The starting design is a 93-residue minibinder that rests mainly through its second and fifth helices on a largely helical face of its target, a carrier domain-containing protein from Streptomycetaceae.

Target sequence: MSAITIDATAEAKVRDILANSLDLDGEELTRTGLFVDEYGADSLCAIEMLSALEVAFGVTIEQDELENMVHFEAVLEVLSRAESR

Starting binder sequence: PRRLVEIVERRFPRSSILYWSADALIDIFIREGLVDEYEREYERALLEGSDEELKRYFDELFDEFERRGREEGWSPRIRERIRIYKEFFRRHN

From the binder's second helix, Trp20 lies against the target's Ser43, Leu66 and Glu67, while Ala24, Asp27 and Ile28 gather around target Leu44. From the fifth, Phe88 covers the target's Ile47, Leu50, Gln63 and Leu66, and arginines pair with acidic target side chains. All structures and outcomes here are computed rather than measured, with each change in binding reflecting how a structure prediction model rates that variant's interface.

What happens with leucine in place of Ile17, in the binder's second helix?

The calculation favors it, and this variant becomes the current lead. Either side chain only grazes target Gln63, but elsewhere binder Arg81 gains a salt bridge to target Asp23 and binder Ile84 meets target Glu48. The benefit may come from a small shift in how the helices sit.

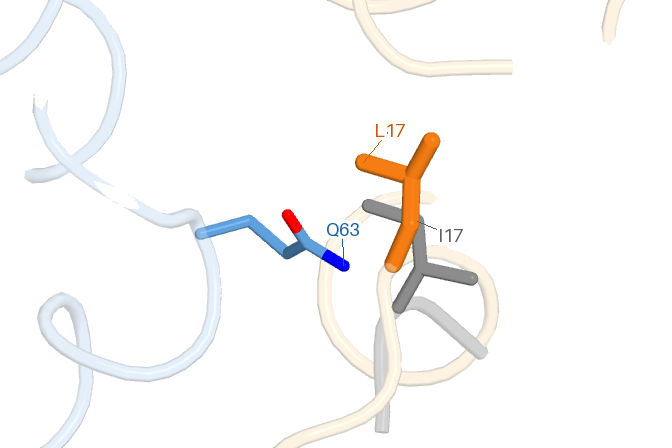
Leucine (orange) in place of binder Ile17 (gray), with target Gln63 (blue). Dashes in these pictures mark polar contacts in a single prediction; a bond that most other predictions lack is treated as absent in the text.

How does the binder fare with leucine in place of Ser15, a loop residue?

This variant is strongly disfavored. Serine rests against target Asp64, whereas with leucine the model cannot place the binder reliably. A bulky, nonpolar group may suit this acidic neighbor poorly, though there are no trustworthy new contacts to confirm it.

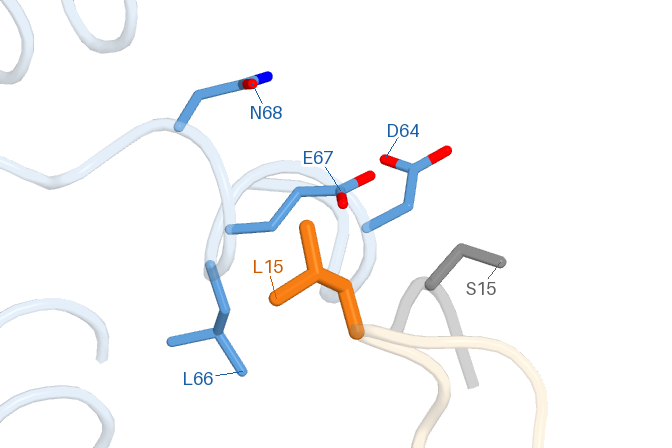
Leucine in place of Ser15, overlaid on the earlier design's pose, with target Asp64, Leu66, Glu67 and Asn68.

What about leucine in place of Asp27, in the second helix?

The calculation disfavors it. Leucine still touches target Asp42 and Leu44 and removes a close approach of negative charges, but it cannot make aspartate's hydrogen bond to the backbone of target Ser43. Binder Ala24 and Ile28 also leave Leu44, although binder Tyr85 reaches it. The hydrogen bond and surrounding fit seem to outweigh the repulsion.

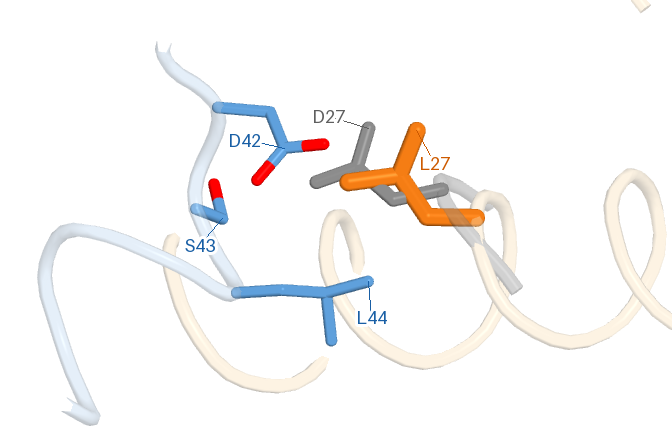
Leucine in place of Asp27, with target Asp42, Ser43 and Leu44.

Does alanine in place of the loop residue Arg14 make a difference?

The calculation is indifferent, so arginine stays. Both residues contact target Glu67, which suggests that the long, positively charged side chain adds little here.

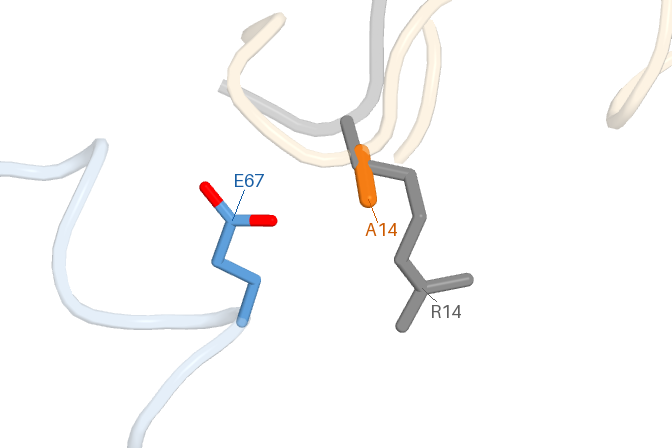
Alanine in place of Arg14, with target Glu67.

What does serine in place of Leu17 do?

It is disfavored relative to the current lead. Serine sits more closely against target Gln63 than leucine does, yet binder Phe88 loses touch with target Leu50. Leucine, being nonpolar and a better helix former, may hold the nearby interface in better shape.

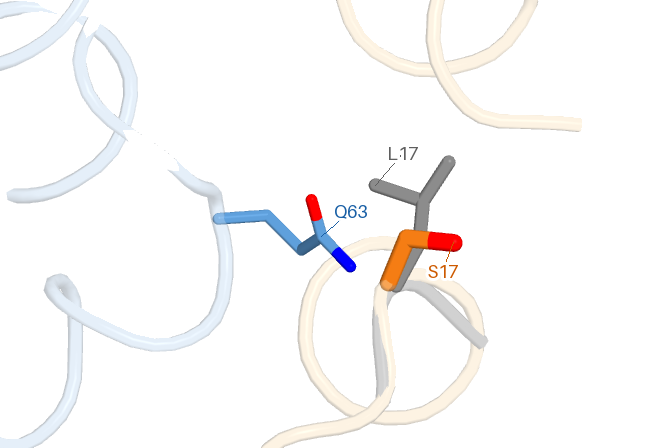
Serine in place of Leu17, with target Gln63.

How does lysine in place of Arg14 compare?

It comes out about even and is not kept. Lysine preserves the positive charge and the contact with target Glu67, and a new contact between binder Arg81 and target Cys45 brings no evident advantage.

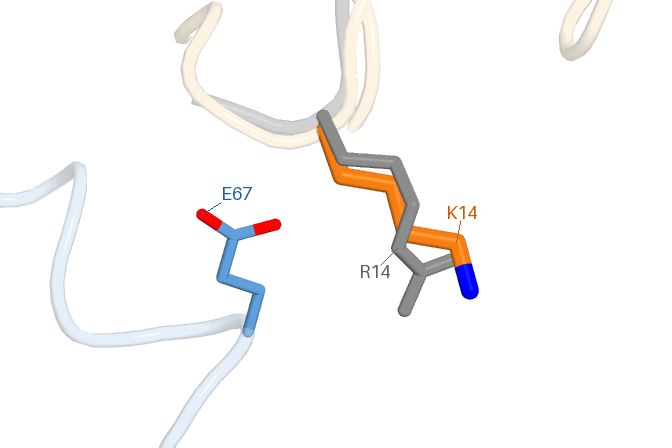
Lysine in place of Arg14, with target Glu67.

What follows from tyrosine in place of Trp20, in the second helix?

The calculation disfavors this by a wide margin. Tryptophan spans target Ser43, Leu66 and Glu67, while tyrosine retains only Leu66, and binder Arg81 loses its salt bridge to target Asp23. The site appears to need the breadth of tryptophan's fused rings.

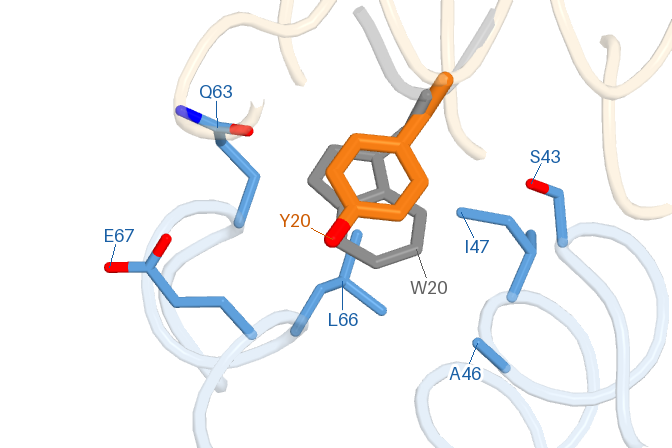
Tyrosine in place of Trp20, with target Ser43, Ala46, Ile47, Gln63, Leu66 and Glu67.

What is the effect of serine in place of the binder's own Asp23?

The edit is favored and joins Leu17 in the current lead. Aspartate, on the second helix, both presses against target Ser43 and hydrogen-bonds to it, whereas serine keeps just the bond. A small, neutral partner may do the same job with less crowding and less negative charge near an acidic target.

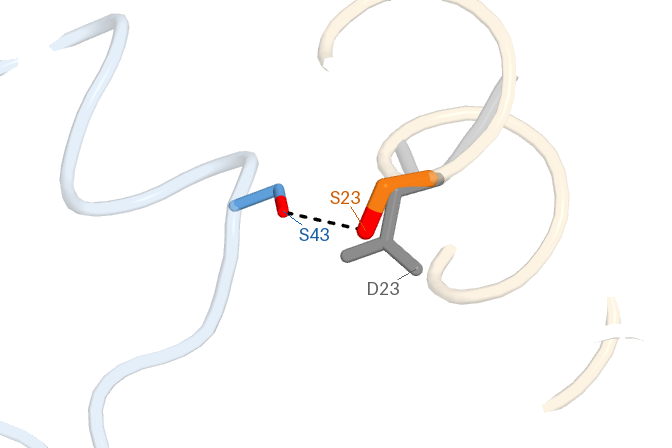
Serine in place of binder Asp23, with target Ser43.

Farther along that helix, how does tyrosine in place of Arg31 fare?

The calculation disfavors the variant. Arginine forms a salt bridge with target Asp42 and leans on Leu44, while tyrosine scarcely reaches Asp42. Binder Ile28 also loses Leu44, and binder Arg81 trades its bridge to target Asp23 for contact with Leu44. The cost could lie in this wider rearrangement.

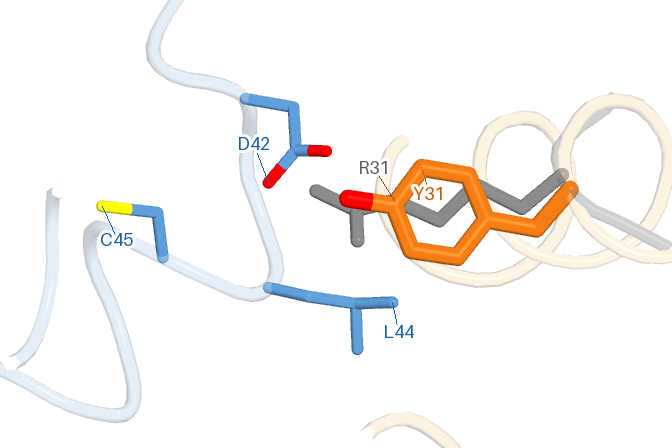
Tyrosine in place of Arg31, with target Asp42, Leu44 and Cys45.

And asparagine in place of Arg31?

This too is disfavored. The shorter, neutral side chain gives up target Asp42 and only brushes Leu44, and binder Arg81 again parts from target Asp23. Since contacts change at both sites, the result cannot be pinned on the lost Asp42 pairing alone.

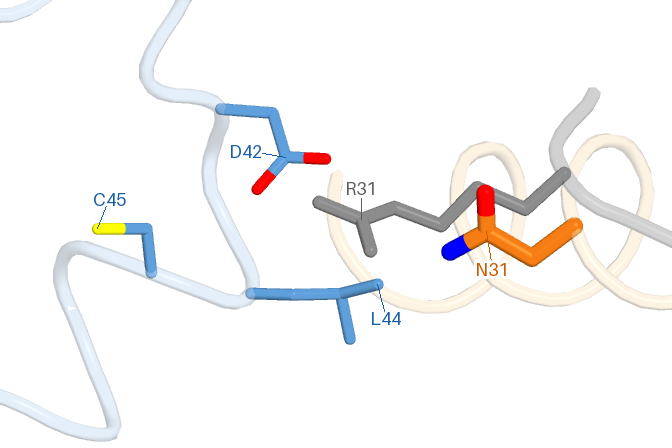
Asparagine in place of Arg31, with target Asp42, Leu44 and Cys45.

What happens with glutamate in place of Asp27?

It is heavily disfavored by the calculation. Glutamate remains against target Leu44 and the like-charged Asp42, but the hydrogen bond to the backbone of target Ser43 disappears, as does binder Ser23's bond to that residue. The extra carbon probably spoils the bonding geometry while leaving the repulsion.

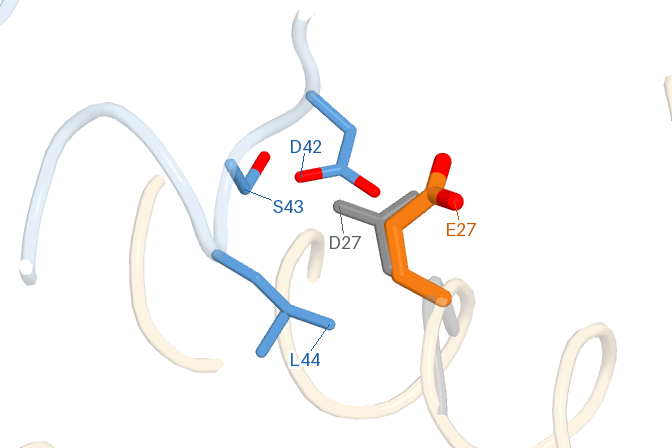
Glutamate in place of Asp27, with target Asp42, Ser43 and Leu44.

On the fifth helix, what does alanine in place of Tyr85 do?

The calculation strongly favors it, and the current lead now carries Ala85 with Leu17 and Ser23. Tyrosine lies against target Ile47, while alanine only skims Ile47 and Leu44. However, binder Ile84 now reaches Ile47, and binder Leu17 gains a backbone hydrogen bond with target Gln63. Removing the large ring plausibly lets the binder settle closer.

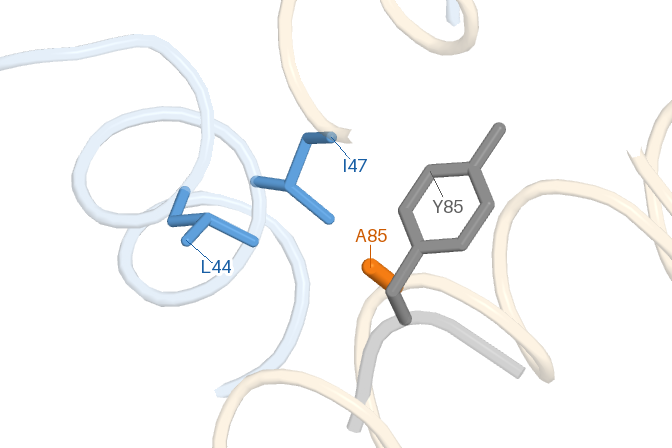
Alanine in place of Tyr85, with target Leu44 and Ile47.

A helical turn away, what comes of leucine in place of Arg81?

Predicted binding is about unchanged, and arginine is retained. Its salt bridges to target Asp23 and Glu48 and its hydrogen bond to the Ser21 backbone give way to leucine's packing against Leu44 and Glu48. Some hydrogen bonds elsewhere vanish too, but binder Arg77 takes over the bond to Ser21, which together with the new packing may compensate.

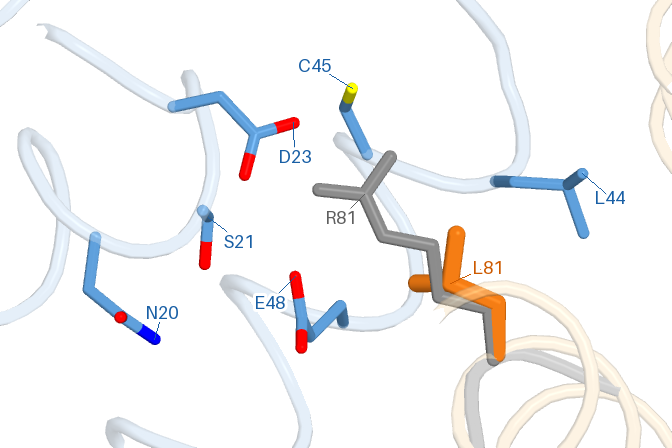
Leucine in place of Arg81, with target Asn20, Ser21, Asp23, Leu44, Cys45 and Glu48.

How does aspartate in place of Arg31 compare with the current lead?

It is neither favored nor disfavored, and is not carried forward. The salt bridge with target Asp42 becomes a meeting of like charges, and binder Leu17 loses its bond to target Gln63. In possible compensation, binder Asp27 bonds to the backbone of target Leu44, which binder Arg81 now also touches. The Asp42 bridge thus seems dispensable, at least with Ala85 present.

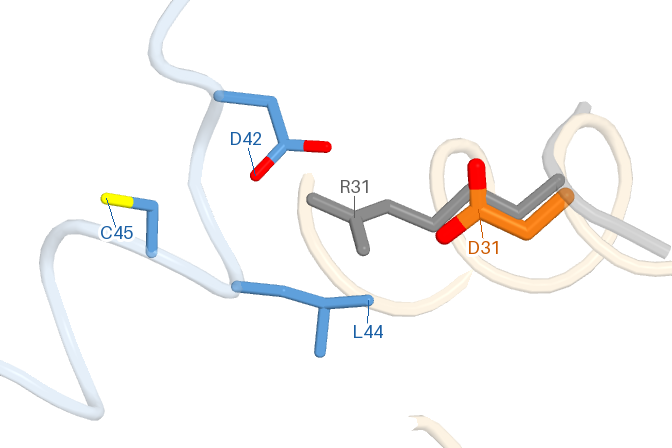
Aspartate in place of Arg31, with target Asp42, Leu44 and Cys45.

With Ser23 and Ala85 now in the binder, what does lysine in place of Arg14 do?

Again the calculation has no real preference, and arginine remains. Lysine makes fuller contact with target Glu67, which arginine now only grazes, but that contact appears to matter little.

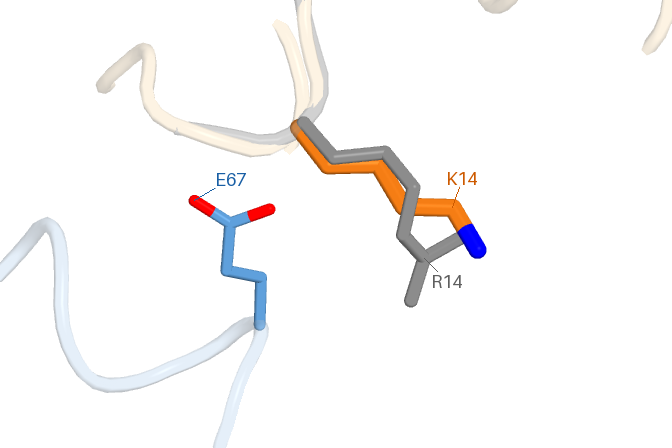
Lysine in place of Arg14, beside target Glu67.

What results from tryptophan in place of Ile28, in the second helix?

The variant is disfavored. Both side chains rest on target Leu44, so the contacts do not explain the difference, though the larger ring system may be harder to accommodate.

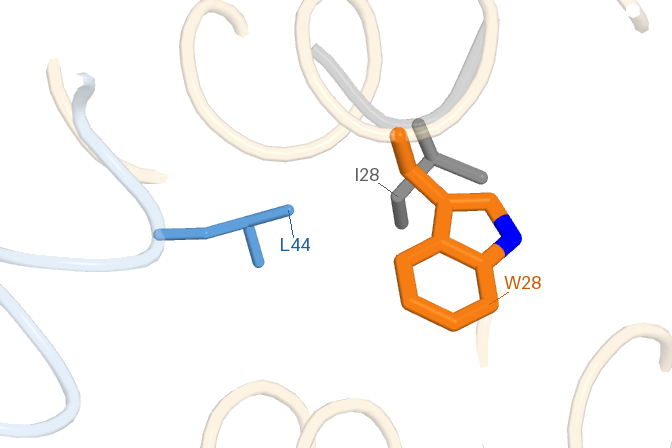
Tryptophan in place of Ile28, with target Leu44.

The best design of the series combines leucine in place of Ile17, serine in place of Asp23 and alanine in place of Tyr85. The calculation strongly favors it over the start and predicts its interface with confidence.

Final binder sequence: PRRLVEIVERRFPRSSLLYWSASALIDIFIREGLVDEYEREYERALLEGSDEELKRYFDELFDEFERRGREEGWSPRIRERIRIAKEFFRRHN

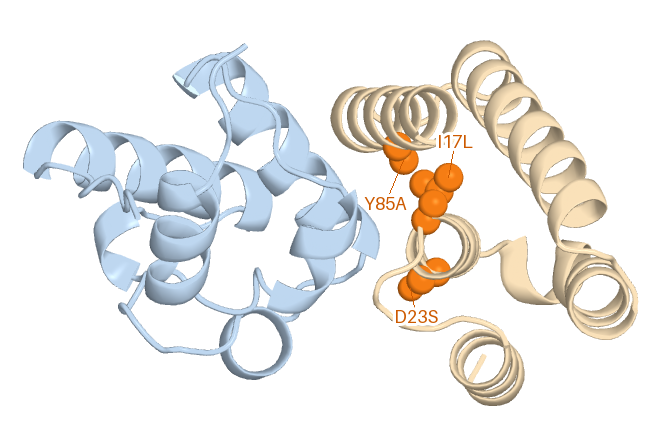
The whole final complex, with the target pale blue, the binder pale orange and the side chains that differ from the start as orange spheres.

The predictions favor a binder that covers the target's nonpolar Leu44, Ile47, Leu50 and Leu66 with well-fitted side chains. Binder Trp20 and Phe88 provide broad aromatic contact, supported by Ala24, Ile28 and Ile84, although only positions 20 and 28 are varied among these. Leucine is preferred at binder position 17, and alanine does far better than tyrosine at 85. Around target Ser43, the preference is for short hydrogen-bonding side chains, serine at binder position 23 and aspartate at 27, even with target Asp42 close by.

Charged positions are more forgiving in the model. Binder position 14 accepts alanine or lysine and 81 accepts leucine, while 31 takes arginine or, in the final design's setting, aspartate. The predictions argue against tyrosine or asparagine at 31, serine at 17, leucine at 27 and tryptophan at 28, and most strongly against leucine at 15, tyrosine at 20 and glutamate at 27.